# Reading the interface between a minibinder and VPS25

The starting design is an 88-residue minibinder that rests its first two helices against VPS25, a subunit of the ESCRT-II complex, here from Dothideomycetes fungi. The structures and binding effects described, however plausible, are computed predictions and not measurements.

Target sequence: MESPLPAPTTCLTPQPTPLPTAQPPPSQSPTFTFPSHFSFPPFFTLQPNLTTLSRQLALWSTLIQTYTASQHIFRLSLSDAPSSPLFHNPSIARRLDLLSIRRVFDYMTSAEGDRRAEWVLPGSVSSRKKVEASAIPNEQKNQVVVWWRRPEEWADAIYGWVDGTGQRGSVLTVYELRESEEVKGQEWVGMDEELFRRCLEVLVKREKAQVFGEVEGAGVKFF

Starting binder: MSELQKRLKKVFDEYFELREEMADASPEDPLEVVQALINLVKKISGNDKLAEKLFEDMKKVIEKYPGDIPKQVKEHRKLVDKYVPKFN

Co-folded model of the target and the binder:
Amino acid sequence: MESPLPAPTTCLTPQPTPLPTAQPPPSQSPTFTFPSHFSFPPFFTLQPNLTTLSRQLALWSTLIQTYTASQHIFRLSLSDAPSSPLFHNPSIARRLDLLSIRRVFDYMTSAEGDRRAEWVLPGSVSSRKKVEASAIPNEQKNQVVVWWRRPEEWADAIYGWVDGTGQRGSVLTVYELRESEEVKGQEWVGMDEELFRRCLEVLVKREKAQVFGEVEGAGVKFF
Amino acid sequence: MSELQKRLKKVFDEYFELREEMADASPEDPLEVVQALINLVKKISGNDKLAEKLFEDMKKVIEKYPGDIPKQVKEHRKLVDKYVPKFN
Repeated sequence: MESPLPAPTTCLTPQPTPLPTAQPPPSQSPTFTFPSHFSFPPFFTLQPNLTTLSRQLALWSTLIQTYTASQHIFRLSLSDAPSSPLFHNPSIARRLDLLSIRRVFDYMTSAEGDRRAEWVLPGSVSSRKKVEASAIPNEQKNQVVVWWRRPEEWADAIYGWVDGTGQRGSVLTVYELRESEEVKGQEWVGMDEELFRRCLEVLVKREKAQVFGEVEGAGVKFF
Repeated sequence: MSELQKRLKKVFDEYFELREEMADASPEDPLEVVQALINLVKKISGNDKLAEKLFEDMKKVIEKYPGDIPKQVKEHRKLVDKYVPKFN
């Protein structure tokens, strides 16, 4: 059994969040409930029929997205993933093994999986390089970004908050947007700076924001 | 028509859909799969006694039609239709 969840996940570091361990799954979150198929033992054996497999992978993708959304997790380490509550249902003695977990994330990184995940290569915090999942050796598939909302959707949420609070035209720091008391409760809280800046880049391309200064302490003006 | 009955019907509908889709490649013992479903029904309904009665009837179907997943599912659907209204 792995240790409990790390401290408020990844807020100040690009380090991936280890999946939580050892807790009965549904009682951990008042807003998240595992789907009924998490109690269906064959769900944990990836099916050889390609049509059935496609449906199964989509179900796993939805579960992963809803779970990570409920935990405010944006980056995952796969180190002990088969032991985590996301991939292990002890009440039916079933777990998804690491190769199967990588298969699910490979699906999520593809167009068929709606690009809901991105592999992070060793020695990098960025997942921006477009490398096909099949070209990445399995031993390098140990960290993943999960986009339970796309950067474009995050951009809309951030801009909507800035506009709705009357702060267009003001300069806000990236730190203030990620961590200030004013943003407490917003869904992007907990997103590390690298991913957050990718979301701001969407607004920059839309000419709705401009970023000033160095990565550390950068200011943002919204239009 | 109750909220509990609607929740149980949704759970059973998904279970039967998945069981039909995954029957050919599942290495699982059908009885273990049914037991897992019944444990979920107990958790949702809080009615262990009624859920156990449903389990015993579903078990008899498995024993009557060993290896015939389509027939088991057909008979299990009939049982579920009979039992859901009894949950309150």

Along binder helix 1, Tyr15, Leu18, Arg19 and Met22 gather around the target's Phe40, while Glu17 and Glu21 pair with the target's Arg55. Helix 2 lays Val33 and Ala36 over the patch formed by target Pro41 and Pro42. The binder's Glu28 and Glu32 form salt bridges with target Arg94.

Each trial makes one or more replacements in the incumbent, the best binder so far, and is judged against it.

## Helix 1 and the surface around target Phe40

Q: Would the binder be expected to bind better or worse after changing methionine 22 to phenylalanine?

A: Far better, by prediction. Met22 lies against target Phe40, Pro42, Gln47 and Gln56. Phenylalanine keeps these neighbours and also reaches target Thr52, while binder Ala25 gains contact with Gln47. A broad, rigid ring probably fills this space more fully than a flexible chain. The variant becomes the incumbent.

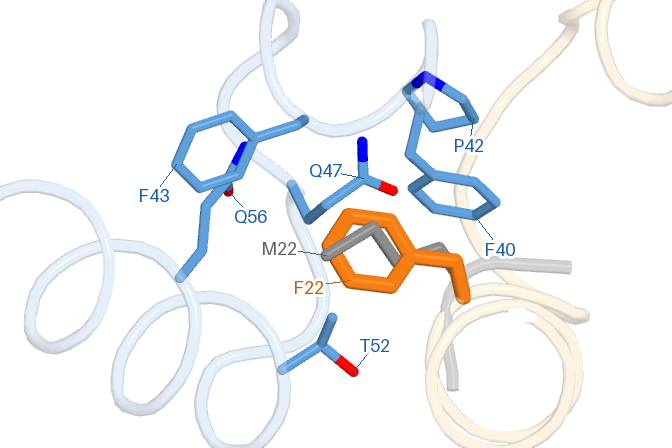
Methionine 22 to phenylalanine, with the old side chain gray, the new one orange, and target Phe40, Pro42, Phe43, Gln47, Thr52 and Gln56 blue. Throughout, dashed lines are the polar contacts of just the one model drawn; a bond that most other predictions lack is treated as absent in the text.

Q: Is the glutamate 28 to lysine variant predicted to hold the target as well as before?

A: No, it holds less well in the model. Glu28 touches target Pro41 and Pro42 and pairs with Arg94, whereas lysine finds no lasting partner. A positive charge is plausibly unwelcome near that arginine. Glu28 stays.

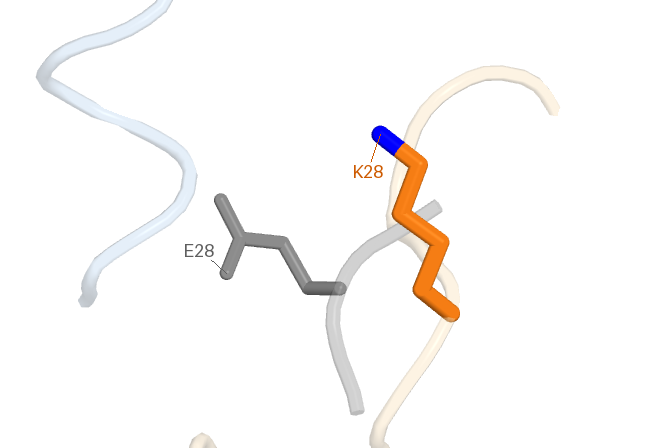
Glutamate 28 to lysine, with the old binder overlaid on the new pose and no target residue near enough to draw.

Q: Relative to the incumbent, is the arginine 19 to isoleucine variant modelled as a tighter or looser binder?

A: Tighter, as modelled. Both side chains lean on target Phe40, but a compact hydrophobic group may suit that ring better than a long, charged one. Binder Tyr15 now touches target Ser39 and hydrogen bonds to its backbone, while Val11 loses target Ser36 and Glu14 loses target His37. Ile19 is carried forward.

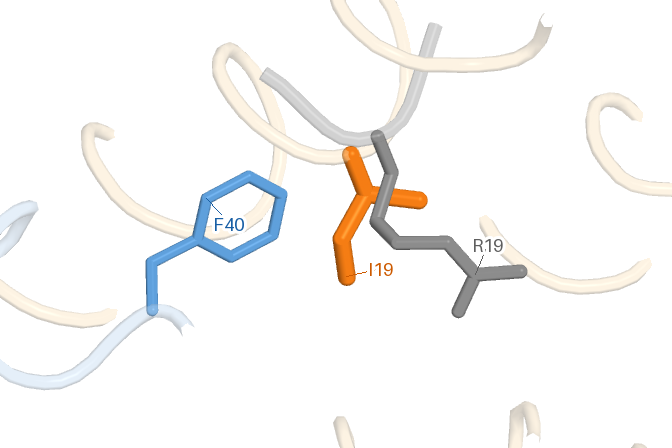
Arginine 19 to isoleucine, beside target Phe40.

Q: Would predicted binding be better or worse after changing isoleucine 19 to methionine?

A: Worse, apparently. Methionine still meets target Phe40. Binder Tyr15 lets go of target Ser39, while Val11, Glu14 and Glu17 pick up target Ser36, His37 and Arg55, respectively. Since methionine is also hydrophobic, isoleucine's advantage may lie in its short, branched shape. Ile19 remains.

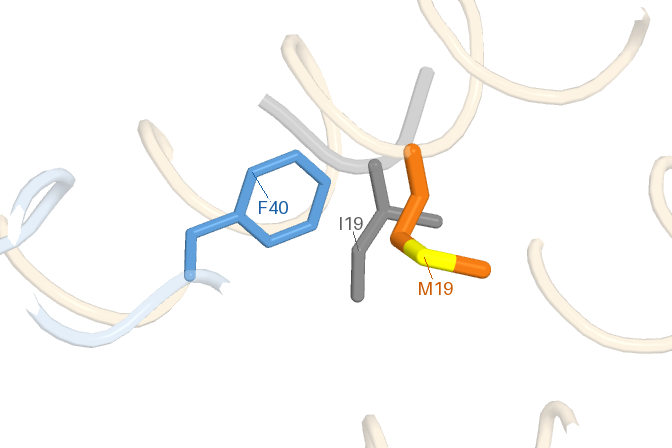
Isoleucine 19 to methionine, beside target Phe40.

Q: Should the tyrosine 15 to isoleucine variant hold the target as well as the incumbent does?

A: Yes, about as well, by prediction. Isoleucine gives up the hydrogen bond and packing with target Ser39, but keeps Phe40 and adds Ser36. Binder Val11 and Leu40 also gain contacts in that area. The hydrogen bond thus seems replaceable by packing. The incumbent is unchanged.

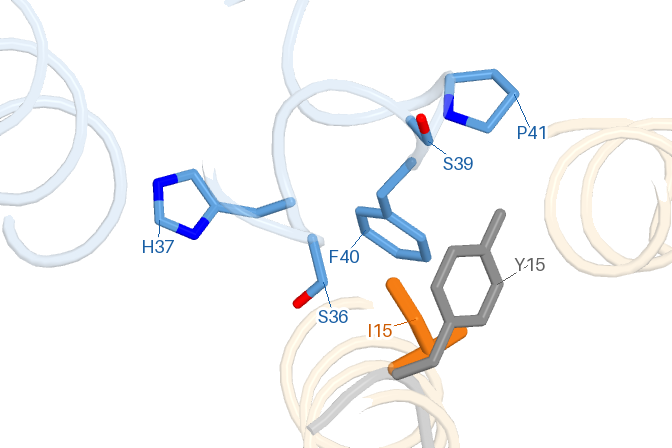
Tyrosine 15 to isoleucine, with target Ser36, His37, Ser39, Phe40 and Pro41.

## Helices 2 and 3

Q: Is the isoleucine 62 to valine variant expected to bind more tightly or more loosely than the incumbent?

A: Neither; computed affinity is similar. Position 62 lies in helix 3, where neither side chain keeps contact with the target, so trimming a carbon probably leaves the interface undisturbed. Ile62 stays.

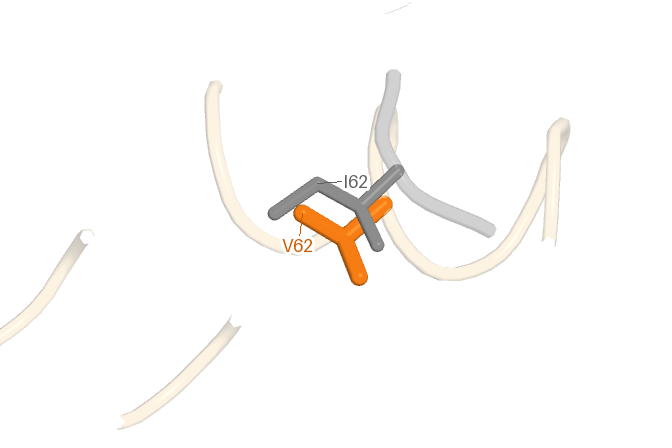
Isoleucine 62 to valine, with no target residue close enough to show.

Q: Would the binder be expected to bind better or worse after changing alanine 36 to methionine?

A: Far worse, by prediction. Ala36, in helix 2, sits directly against target Pro41. The variant cannot be placed reliably on the target, so its contacts are unknown. A likely inference is that there is room here for a methyl group but not for a long side chain. Ala36 is kept.

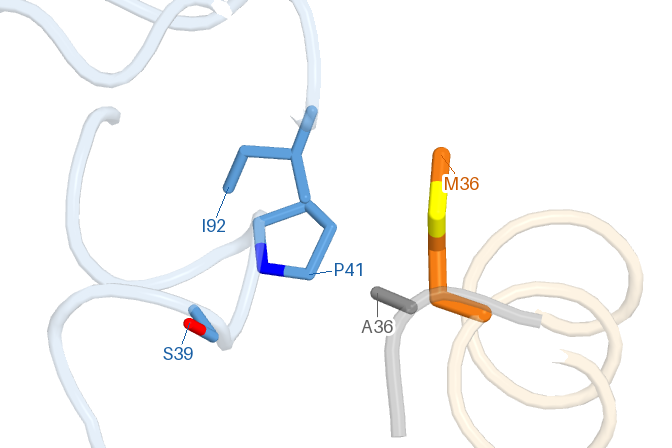
Alanine 36 to methionine, with target Ser39, Pro41 and Ile92.

## The middle and far end of helix 1

Q: With tyrosine 15 to serine and glutamate 28 to valine together, should the binder hold on as well as before?

A: No, its predicted hold is weaker. Serine loses tyrosine's contacts with target Ser39 and Phe40. Valine still touches target Pro42, but loses Pro41 and the salt bridge to Arg94. New packing by binder Glu32 and Leu40 apparently does not compensate. Either replacement could be responsible, and neither is retained.

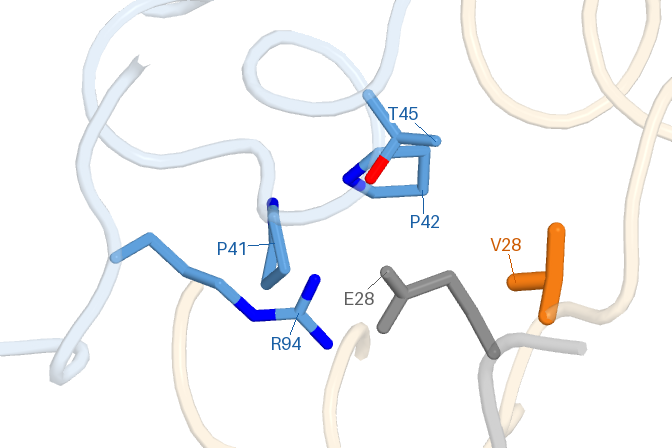
Glutamate 28 to valine, with target Pro41, Pro42, Thr45 and Arg94.

Q: Is the variant combining serine 26 to valine and proline 27 to lysine modelled as a tighter or looser binder than the incumbent?

A: Tighter, as modelled. Ser26 has no stable target contact in the incumbent, whereas valine reaches target Phe40. Position 27 makes no lasting contact as either residue. Binder Ala25 gains target Pro42 and Glu32 gains target Pro41, while Ile19 leaves target Phe40 and Glu28 loses target Pro42 and Arg94.

The Glu28 salt bridge therefore looks dispensable in this setting. Valine's hydrophobic packing may explain the gain, but removing a proline could also let the end of the helix adjust, and the trial cannot separate the two. Both replacements enter the incumbent.

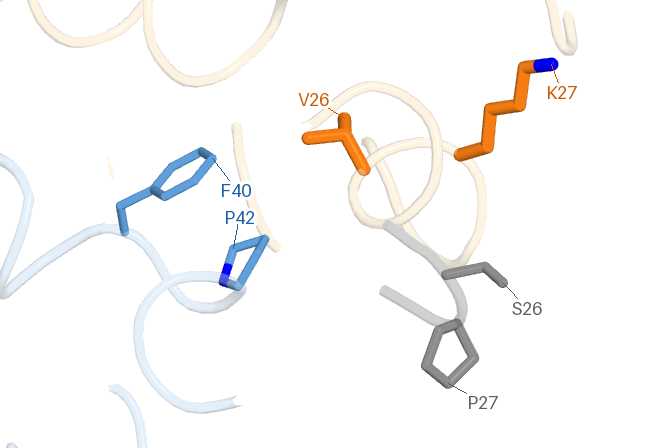
Serine 26 to valine and proline 27 to lysine near target Phe40 and Pro42, with the old binder overlaid on the new pose.

Q: Would predicted binding be better or worse after changing tyrosine 15 to proline and phenylalanine 22 to valine?

A: Far worse, apparently. Both original rings touch target Phe40, and the variant yields no trustworthy bound arrangement. Proline may disrupt helix 1, and valine may underfill the space at position 22, but this pairing cannot apportion the loss. The incumbent stands.

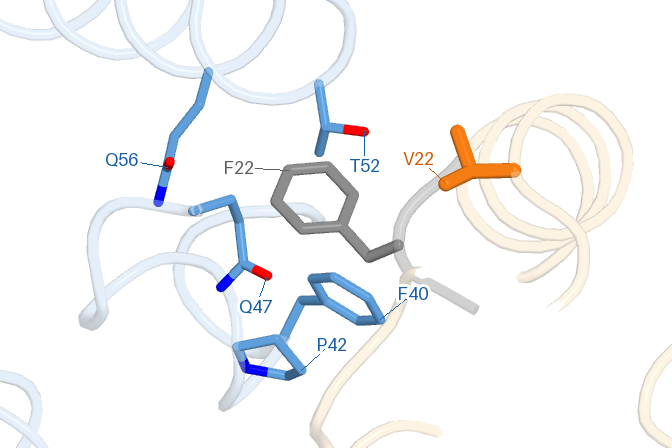
Phenylalanine 22 to valine, with the variant overlaid on the earlier pose beside target Phe40, Pro42, Gln47, Thr52 and Gln56.

Q: Is the tyrosine 15 to leucine variant predicted to hold the target as well as before?

A: Yes, about as well in the model. Like isoleucine, leucine trades target Ser39 for Ser36 and stays against Phe40. This suggests that a sizeable hydrophobic side chain is enough here. Tyr15 remains in the incumbent.

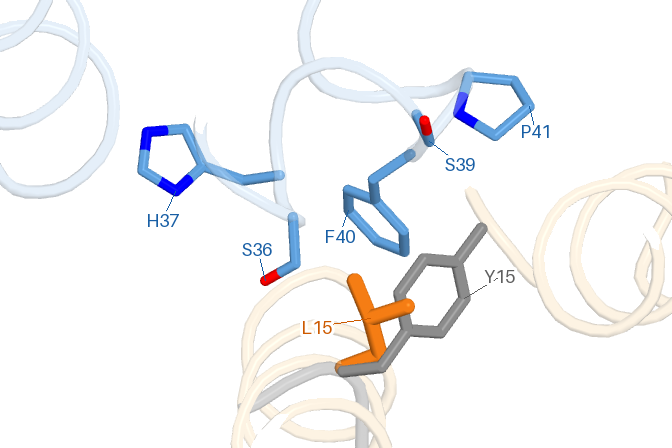
Tyrosine 15 to leucine, with target Ser36, His37, Ser39, Phe40 and Pro41.

## The connecting loop and helix 2

Q: Relative to the incumbent, should the aspartate 29 to asparagine variant be a tighter or looser binder?

A: Neither; predicted affinity roughly matches. This loop position has no steady partner on the target before or after, which may be why removing its charge matters little. Asp29 stays.

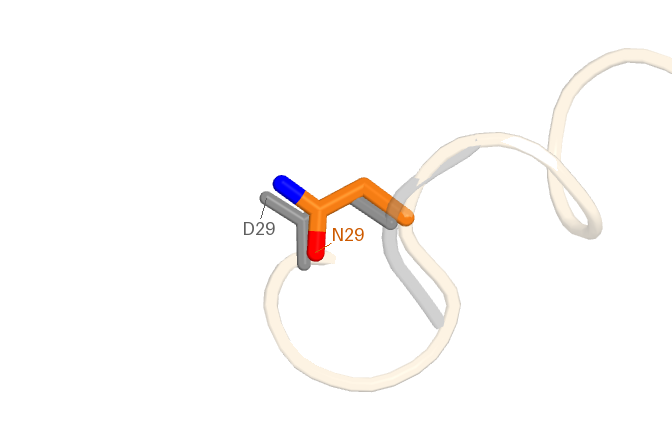
Aspartate 29 to asparagine, with no target residue within drawing range.

Q: Would the binder be expected to bind better or worse after changing valine 33 to isoleucine?

A: Neither, it is predicted to be similar. In the incumbent, Val33 rests on target Phe40 and Pro42, and isoleucine adds Pro41. The extra carbon seems to fit, though the added contact brings no clear benefit. Val33 is kept.

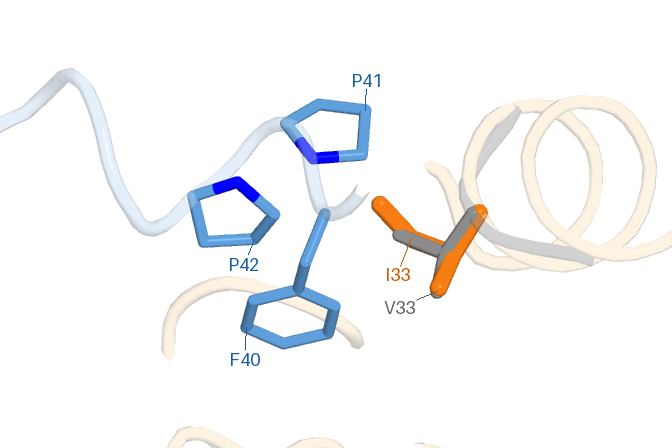
Valine 33 to isoleucine, with target Phe40, Pro41 and Pro42.

## The aromatic side chains of helix 1

Q: With phenylalanine 22 to valine alone, should the binder hold the target as well as before?

A: No, its predicted hold is far weaker. Valine keeps target Pro42 and Gln47 but no longer reaches Phe40, Thr52 or Gln56. The binder shifts: Tyr15 loses target Ser39 and Ala25 loses target Pro42, while Glu14 and Glu17 gain hydrogen bonds to target Ser36 and His37. Shrinking this side chain is thus very costly even without a proline at position 15. Phe22 stays.

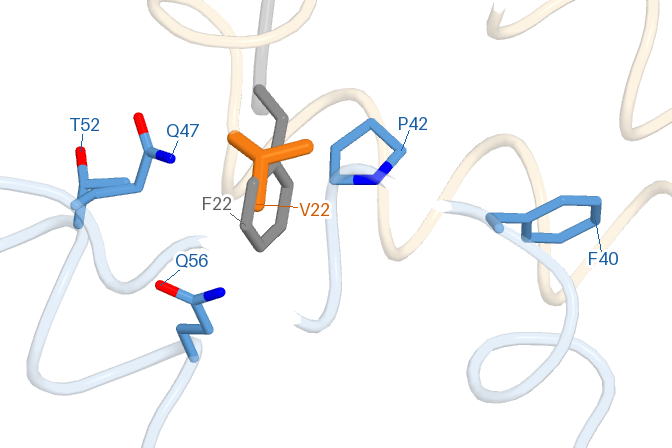
Phenylalanine 22 to valine, with target Phe40, Pro42, Gln47, Thr52 and Gln56.

Q: Is the variant with tyrosine 15 to isoleucine and phenylalanine 16 to leucine expected to bind more tightly or more loosely?

A: Neither; computed affinity is close to the incumbent's. Ile15 again exchanges target Ser39 for Ser36 while keeping Phe40, and binder Val11 also meets Ser36. Position 16 has no persistent target contact either way. Neither replacement is carried forward.

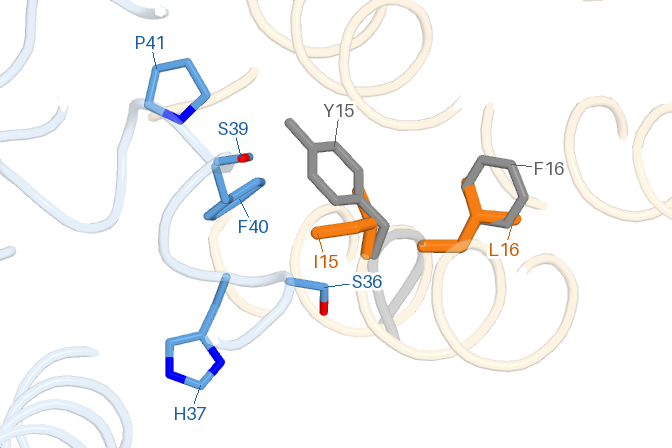
Tyrosine 15 to isoleucine and phenylalanine 16 to leucine, with target Ser36, His37, Ser39, Phe40 and Pro41.

Q: Would predicted binding be better or worse after changing phenylalanine 22 to serine?

A: Far worse, apparently. Serine only grazes target Pro42, Gln47 and Gln56, and loses Phe40 and Thr52. Binder Leu18 trades target His37 for Pro42 and Phe43, Ala25 meets target Thr45, and Tyr15 releases target Ser39. A small polar group probably leaves a gap that these rearrangements cannot make good. The incumbent keeps Phe22.

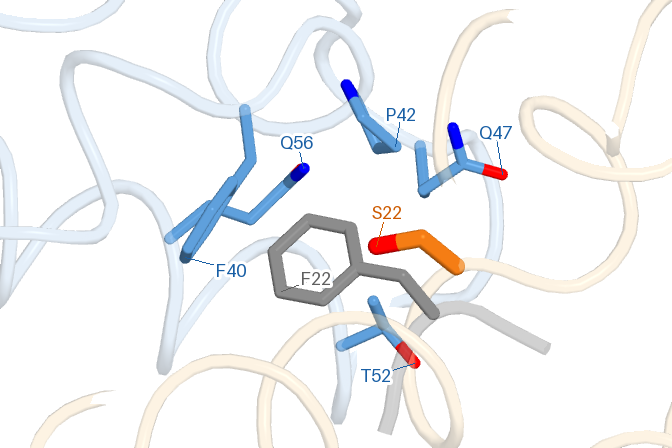
Phenylalanine 22 to serine, with target Phe40, Pro42, Gln47, Thr52 and Gln56.

## The whole interface

The best design overall carries arginine 19 to isoleucine, methionine 22 to phenylalanine, serine 26 to valine and proline 27 to lysine. It is predicted to bind far better than the start, and its interface is modelled with confidence.

Final binder: MSELQKRLKKVFDEYFELIEEFADAVKEDPLEVVQALINLVKKISGNDKLAEKLFEDMKKVIEKYPGDIPKQVKEHRKLVDKYVPKFN

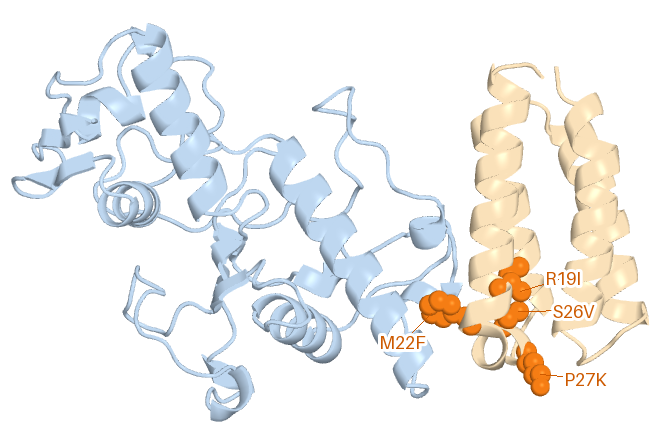
The final complex, with the target pale blue, the binder pale orange and the side chains that differ from the start as orange spheres.

The predictions favor a binder that surrounds target Phe40 and covers Pro41 and Pro42 with hydrophobic side chains. The clearest preference is for a large aromatic ring at binder position 22, supported by Leu18, Ala25, Val26 and Val33. Position 15 accepts tyrosine, isoleucine or leucine, and position 33 valine or isoleucine. Isoleucine is the preferred residue tried at 19, although it lacks a steady target contact in the final design, and Val26 is favored as a pair with Lys27. Small Ala36 suits the close approach to target Pro41. Around this core, binder Glu21 and Glu32 pair with target Arg55 and Arg94, though no trial tests them.

The predictions argue most strongly against a small side chain at 22 or a bulky one at 36. They also disfavor lysine at 28 and long, flexible residues at 19. Serine and proline at 15 deserve caution, though each appears only alongside another replacement.